Designing a minibinder against a BON domain-containing protein

The binder covered a stretch of beta strands on its target, a BON domain-containing protein from Actinophytocola xanthii. This surface mixed small hydrophobic and polar side chains with charged ones, and was bordered by loops and a helix.

Target sequence, possibly one domain of the protein: MVDENGGREQREEADMSTAVMGLDEEIRERVERAVAAAAPAEHAVVTASVDRGVVLLVGRVEYHATLPAVERAVRAVPGVVEVRNRIGYLWGDGSGRGA

Starting binder, 94 residues: MSLKELLEKLIEEFMKDVPESENLKKIYYITLLMEMIDKVEEIVEVTDKQNKKMFKVLKKLNKEVRKAVKKGESEEKIKELHLKAVDKIIEILQ

In silico complex, binder last:
Amino acid sequence: MVDENGGREQREEADMSTAVMGLDEEIRERVERAVAAAAPAEHAVVTASVDRGVVLLVGRVEYHATLPAVERAVRAVPGVVEVRNRIGYLWGDGSGRGA
Amino acid sequence: MSLKELLEKLIEEFMKDVPESENLKKIYYITLLMEMIDKVEEIVEVTDKQNKKMFKVLKKLNKEVRKAVKKGESEEKIKELHLKAVDKIIEILQ
Repeated sequence: MVDENGGREQREEADMSTAVMGLDEEIRERVERAVAAAAPAEHAVVTASVDRGVVLLVGRVEYHATLPAVERAVRAVPGVVEVRNRIGYLWGDGSGRGA
Repeated sequence: MSLKELLEKLIEEFMKDVPESENLKKIYYITLLMEMIDKVEEIVEVTDKQNKKMFKVLKKLNKEVRKAVKKGESEEKIKELHLKAVDKIIEILQ
């Protein structure tokens, strides 16, 4: 009748794993909304992944201004610890379309 | 080796090592899309009109792949989506 301690250890470990994945999933959802707002699909193909609050941004954007706008919007999301920006420009490095 | 063959080879190589988790798959397939763009730009001088048309093809490909990953569709289905996009890209670049 005293097996509860062993079960508690397994439950705590599983609960912590679930909580970490849940936090990252909430952050990812907010990041994806921030990306969609800053980089509308008409002018960008961008995806984000989140791992322990570190956001990796990958993809291509049509306009120069979109890249810093996306990064700034993502940095503002609660829970984001670091942003690793791997977004490039569609028409070569640093040669986005001006307007 | 033709641009079409190079893109098909790139896709085949990526399909060998597709990660299992949905989160890693998202990054993996967008990385493939970026590599396809880079390969085209490396080999072909693309006009602004062609670039715009190719971007539309790649946006549609990304949307279809994201849906397929979320639905748990097979890697063979996802490969077919990429190969269809290659055909459209080659047609634009003629």

The binder's second helix laid Ile27, Ile30 and Met34 across the strands and paired Asp38 with target Arg60. Its third helix set Phe55 among target His43, Glu62 and Leu90. Each candidate made changes to the working design, the best binder so far, and was compared with it. All structures and binding effects here were computed, and experiments would be needed to confirm them.

Candidate 1. With Ile30Ala and Ile37Leu, both in the second helix, the binder was predicted to bind better. Ile30 had touched target Val45, Thr47 and Val58, whereas alanine reached only Thr47. Leu37 lay against target Arg60 as isoleucine had. Elsewhere, binder Arg66 gained a salt bridge to target Glu32, and binder Lys59 a hydrogen bond to the backbone of target Ala41. These gains may have outweighed the lost packing. Both changes were carried forward.

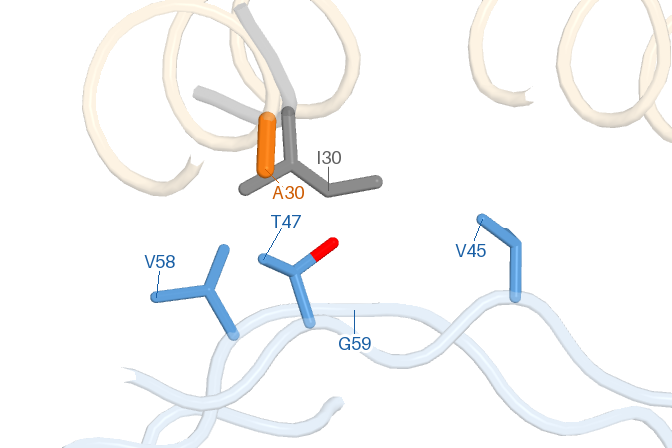
Ile30Ala beside target Val45, Thr47 and Val58, with the old side chain gray, the new one orange and target residues blue. Each close-up shows one of several predicted models, with close polar atoms joined by dashes; the text counts only contacts that most of the models share.

Candidate 2. Asn23Tyr and Thr31Phe scored about level with the working design. Both enlarged second-helix residues that had only grazed the target. Tyr23 rested on target Arg28 and hydrogen-bonded to the backbone of Val50, while Phe31 covered target Leu56 and Val58. However, binder Ile27 lost contact with target Thr47 and Leu56, so new packing may simply have replaced old. Neither change was kept.

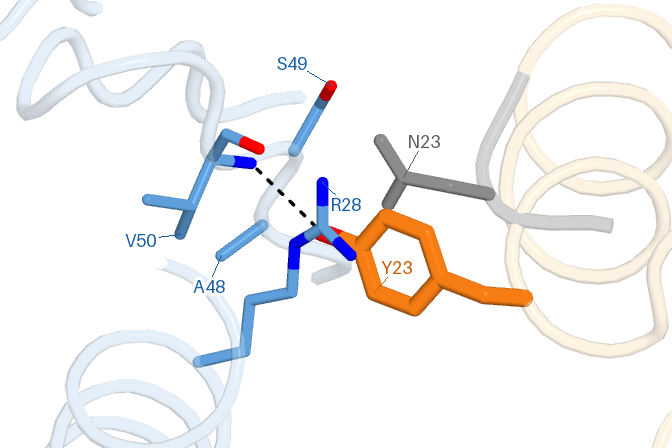
Asn23Tyr near target Arg28, Ser49 and Val50.

Candidate 3. Thr31Leu and Glu41Tyr made predicted binding far weaker. In the second helix, Thr31 had brushed target Val58 and Glu41 had brushed target Leu90. The altered binder could not be placed reliably on the target, leaving no contacts to explain the drop, and it was set aside.

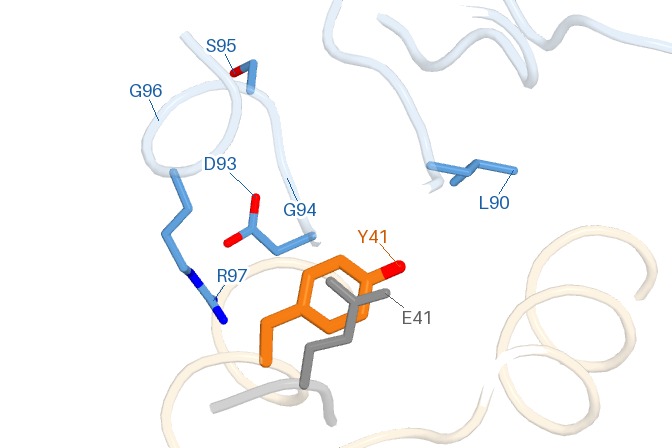
Glu41Tyr with target Leu90, Asp93 and Arg97.

Candidate 4. The pair Met34Glu and Phe55Asp scored far below the working design and was dropped. Met34 had lain over target Gly59 and Arg60, and Phe55 against target His43, Ala44, Val45 and Leu90. No dependable bound structure emerged. Burying a carboxylate means stripping away its water, so acids were plausibly poor substitutes for these hydrophobic side chains.

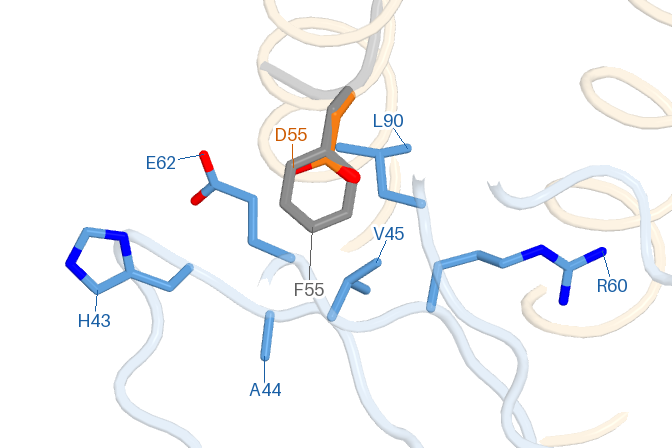
Phe55Asp, overlaid on the working design's pose, with target His43, Val45, Glu62 and Leu90.

Candidate 5. Glu45Arg and Asn51Gln left predicted binding essentially unchanged. Binder position 45, in a loop, made no lasting target contact with either charge. In the third helix, Asn51 had touched target Leu90 and Trp91 and hydrogen-bonded to the Leu90 backbone. The longer glutamine kept only the Trp91 contact, suggesting that this bond was dispensable. The working design stayed as it was.

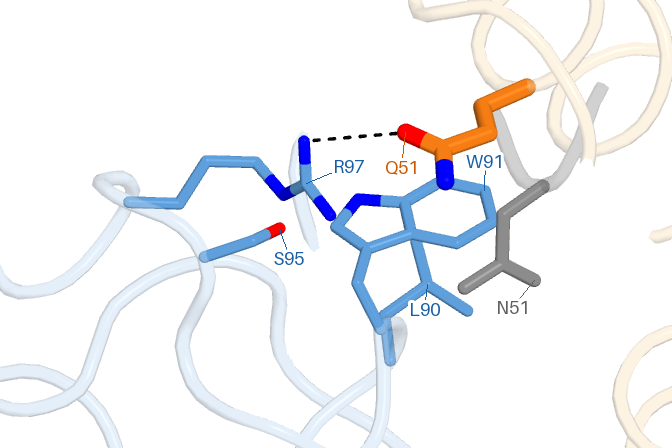
Asn51Gln next to target Leu90 and Trp91.

Candidate 6. A binder carrying Glu41Phe and Phe55Tyr was predicted to bind worse. Phe41 reached target Leu90, Trp91 and Gly92. Tyr55 retained the old ring's packing and added hydrogen bonds to the target backbone at His43, Ala44, Val45 and Arg60, while binder Leu37 lost touch with that arginine. The richer contacts did not explain the decline, and the pair was discarded.

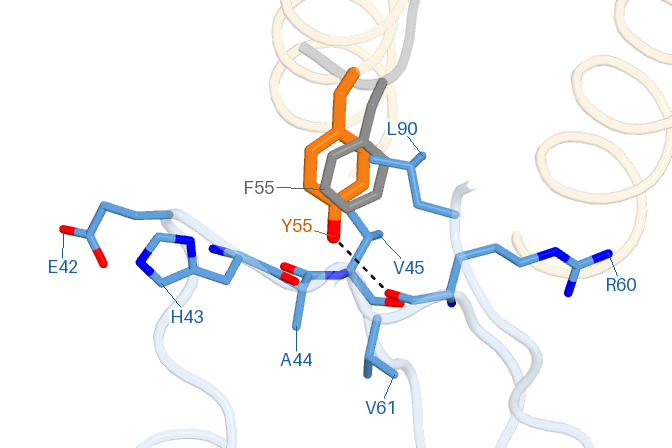
Phe55Tyr among target His43, Ala44, Val45 and Arg60.

Candidate 7. Ile27Leu and Val44Ile made the binder far less likely to bind, by the model. Leu27 still met target Ser49, Leu56 and Val58 but no longer Thr47. Binder loop position 44 had no steady contact before or after. Isoleucine branches closer to the backbone than leucine, and that shape may have fitted this part of the strands better. Both changes were left behind.

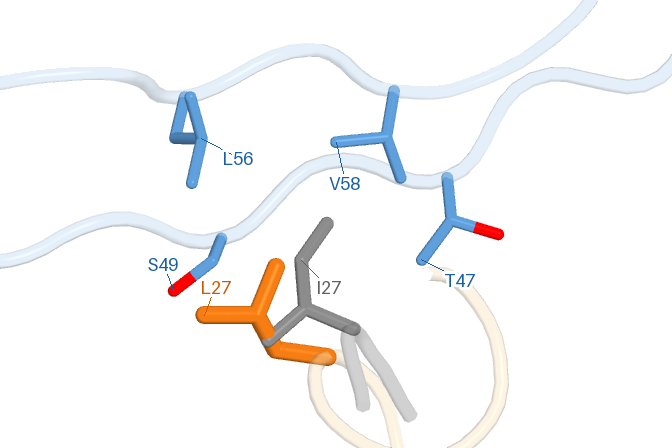
Ile27Leu over target Thr47, Ser49, Leu56 and Val58.

Candidate 8. Glu42Phe, in the second helix, combined with Glu45Arg scored below the working design. Neither position engaged the target in either form. Removing these acids made the binder more positive, and its Lys52 now sat near target Arg97. That repulsion offered only an indirect explanation. The candidate was not retained.

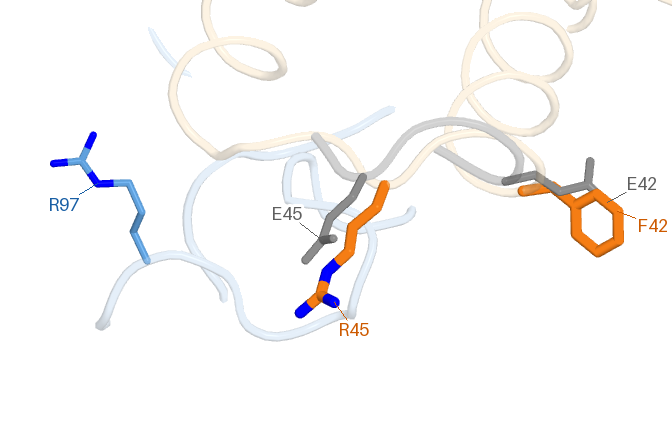
Glu45Arg and Glu42Phe with target Arg97.

Candidate 9. After Lys26Arg and Lys52Leu, predicted binding was stronger. In the second helix, Arg26 gave up lysine's salt bridge to target Glu32 and leaned against target Arg28 despite their like charges, as flat arginine groups can. In the third, Leu52 gave up a salt bridge to target Glu62 but stayed against Trp91, whose ring may have suited a nonpolar neighbour. Both changes entered the working design, their separate contributions unknown.

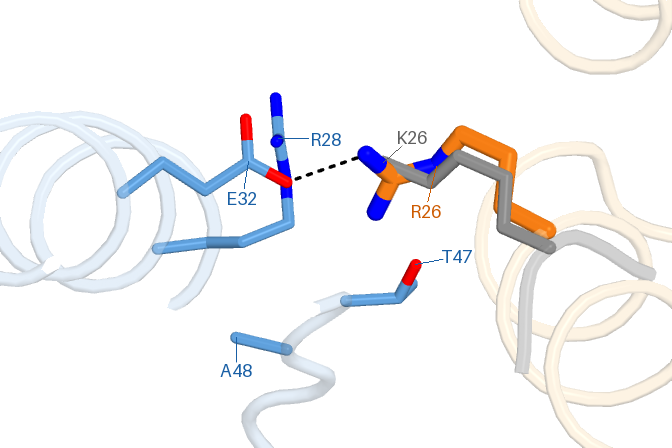
Lys26Arg near target Arg28 and Glu32.

Candidate 10. Ile27Leu with Lys59Leu was predicted to bind far worse and was rejected. Leu27 held only target Val58, losing Thr47, Ser49 and Leu56. In the third helix, Lys59 had hydrogen-bonded to the target backbone at Ala41 and Glu42. Leucine touched target Ala44 and Val45, but its side chain could not donate such bonds. Either loss could have mattered, and the result echoed candidate 7.

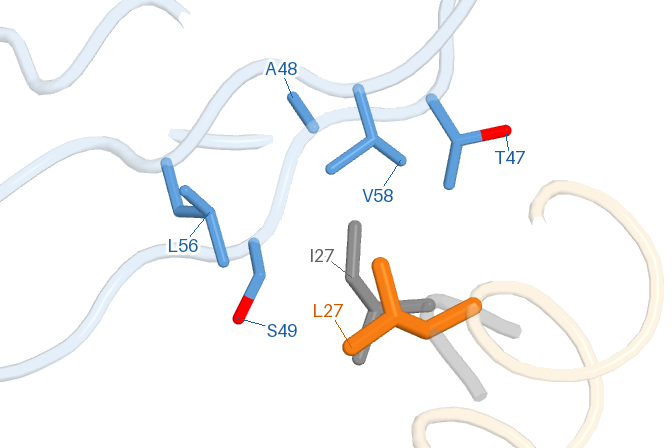
Ile27Leu facing target Thr47, Ala48, Ser49, Leu56 and Val58.

Candidate 11. Ala30Ile and Phe55Leu together scored above the working design. The restored Ile30 spread from target Thr47 onto Val45, Val46 and Val58, a good chemical match for a branched hydrocarbon. Leu55 kept target His43, Arg60 and Leu90 while releasing Ala44, Val45 and Glu62. Binder Arg26 also gained a salt bridge to target Glu25, and binder Asp48 a hydrogen bond to target Trp91. More bulk at one site and less at the other may have seated the helices better. Both changes were adopted.

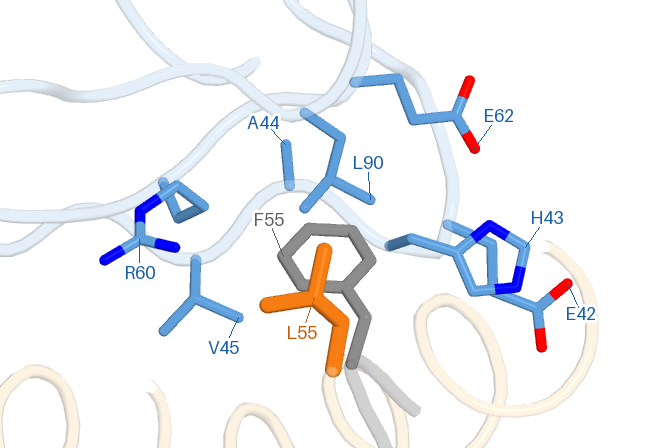
Phe55Leu among target His43, Arg60 and Leu90.

Candidate 12. Leu55Phe and Asn62Asp gave much weaker predicted binding. Phenylalanine regained its wider contacts, but binder Ile27 came away from target Leu56 and Val58. In the third helix, Asp62 still touched target Val45 but lacked asparagine's hydrogen bond to Thr47, possibly leaving a charge poorly satisfied at the interface. Neither change was carried on.

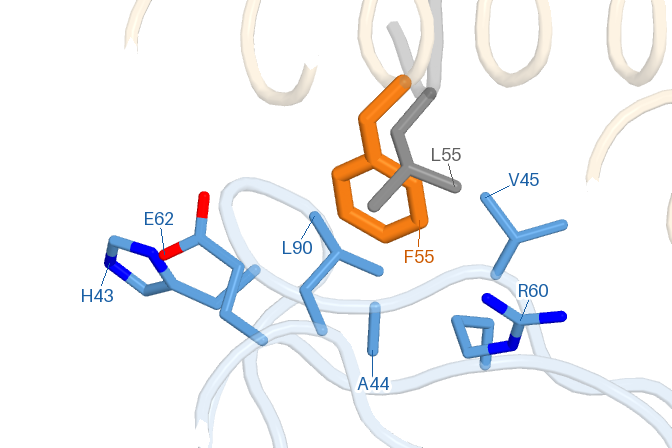
Leu55Phe with target His43, Val45, Arg60 and Glu62.

Candidate 13. With Leu52Thr and Leu58Ile, both in the third helix, the model judged binding far less likely. Leu52 had nestled against target His43, Glu62 and Trp91, whereas the shorter, polar threonine scarcely reached Trp91. Binder position 58 only skimmed target Val45 either way. Binder Asp48 and Lys59 also lost hydrogen bonds. Reduced packing at position 52 seemed the likelier cause, and the working design stood.

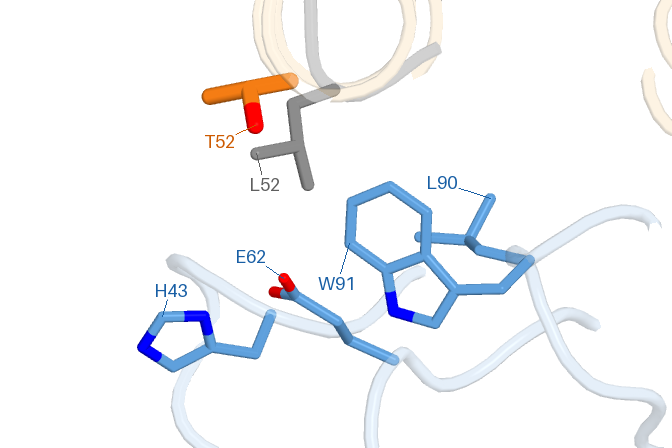
Leu52Thr beside target His43, Glu62 and Trp91.

Candidate 14. Ile30Ala and Arg66Lys scored below the working design and were not kept. Alanine again touched only target Thr47. In the third helix, Lys66 also touched that threonine but lacked arginine's salt bridge to target Glu32. Since Ile30Ala had accompanied a gain in candidate 1, either its effect depended on context or its companion changes drove the results.

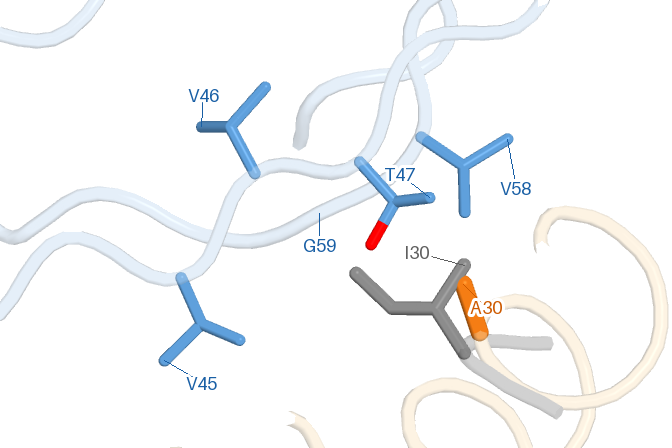
Ile30Ala over target Val45, Val46, Thr47 and Val58.

Candidate 15. Met1Pro paired with Leu55Phe was predicted to bind worse. The binder's first residue made no stable target contact, so this was the clearest look at position 55. The ring added target Ala44, Val45, Val61 and Glu62, yet binder Leu52 lost target His43 and Glu62, and binder Asp48 lost its hydrogen bond to target Trp91. Phenylalanine may have gained contacts at its neighbours' expense. Both changes were dropped.

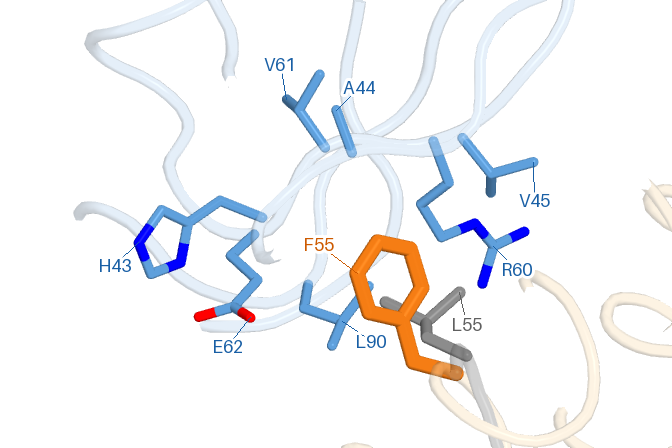
Leu55Phe near target His43, Val61, Glu62 and Leu90.

Candidate 16. Leu55Phe plus Arg66Lys scored far below the working design and was discarded. The ring again spread widely, and this time Lys66 preserved the salt bridge to target Glu32. Binder Ile27 lost target Thr47, and binder Lys59 lost its hydrogen bond to the backbone of target Ala44. These modest shifts did not fully explain so large a drop.

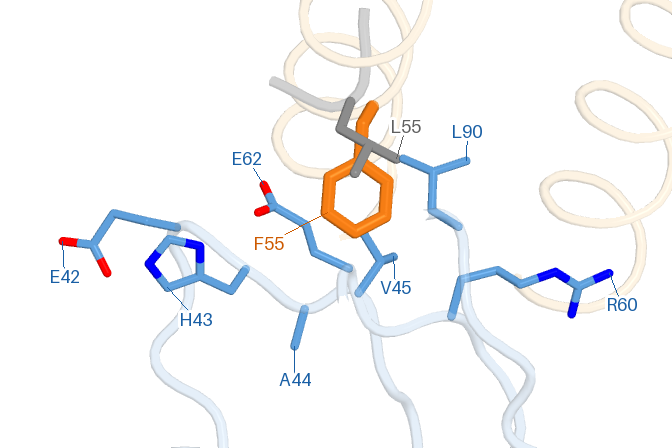
Leu55Phe beside target His43, Ala44, Val45 and Arg60.

The best design overall was candidate 11, which was predicted to bind far better than the start. It carried Lys26Arg, Ile37Leu, Lys52Leu and Phe55Leu, with Ile30 restored.

Final sequence: MSLKELLEKLIEEFMKDVPESENLKRIYYITLLMEMLDKVEEIVEVTDKQNLKMLKVLKKLNKEVRKAVKKGESEEKIKELHLKAVDKIIEILQ

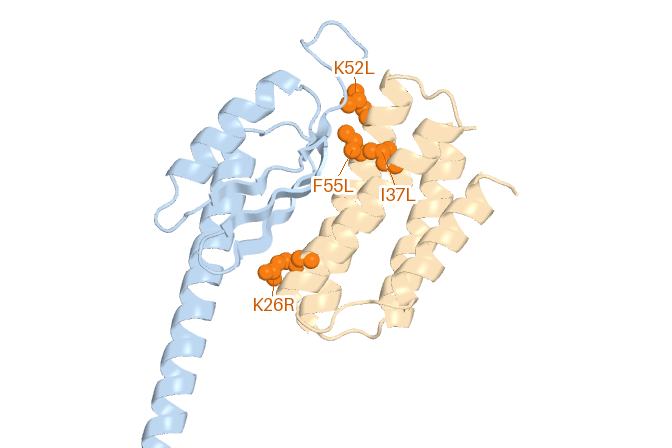
The whole final complex, with the target pale blue, the binder pale orange and side chains that differ from the start as orange spheres.

The predictions favored aliphatic side chains at the centre of the interface, although paired changes left individual preferences uncertain. Binder Ile27 and Ile30 covered the target strands around Thr47 and Val58, while binder Met34 and Leu37 lay against target Arg60. Leucine suited binder position 52, beside target Trp91, and position 55, between target His43 and Leu90.

Around that centre, the favored design supplied polar partners: acidic Asp38 and Glu41 for target Arg60, and basic Arg26 and Arg66 for target Glu25 and Glu32. Binder Asp48, Lys59 and Asn62 hydrogen-bonded to the target's Trp91, loop backbone and Thr47, respectively. In the combinations tried, the predictions disfavored leucine at binder positions 27 and 59, acids at 34, 55 and 62, threonine at 52 and lysine at 66. They also leaned against an aromatic ring at 55, even though it touched more of the target than leucine did.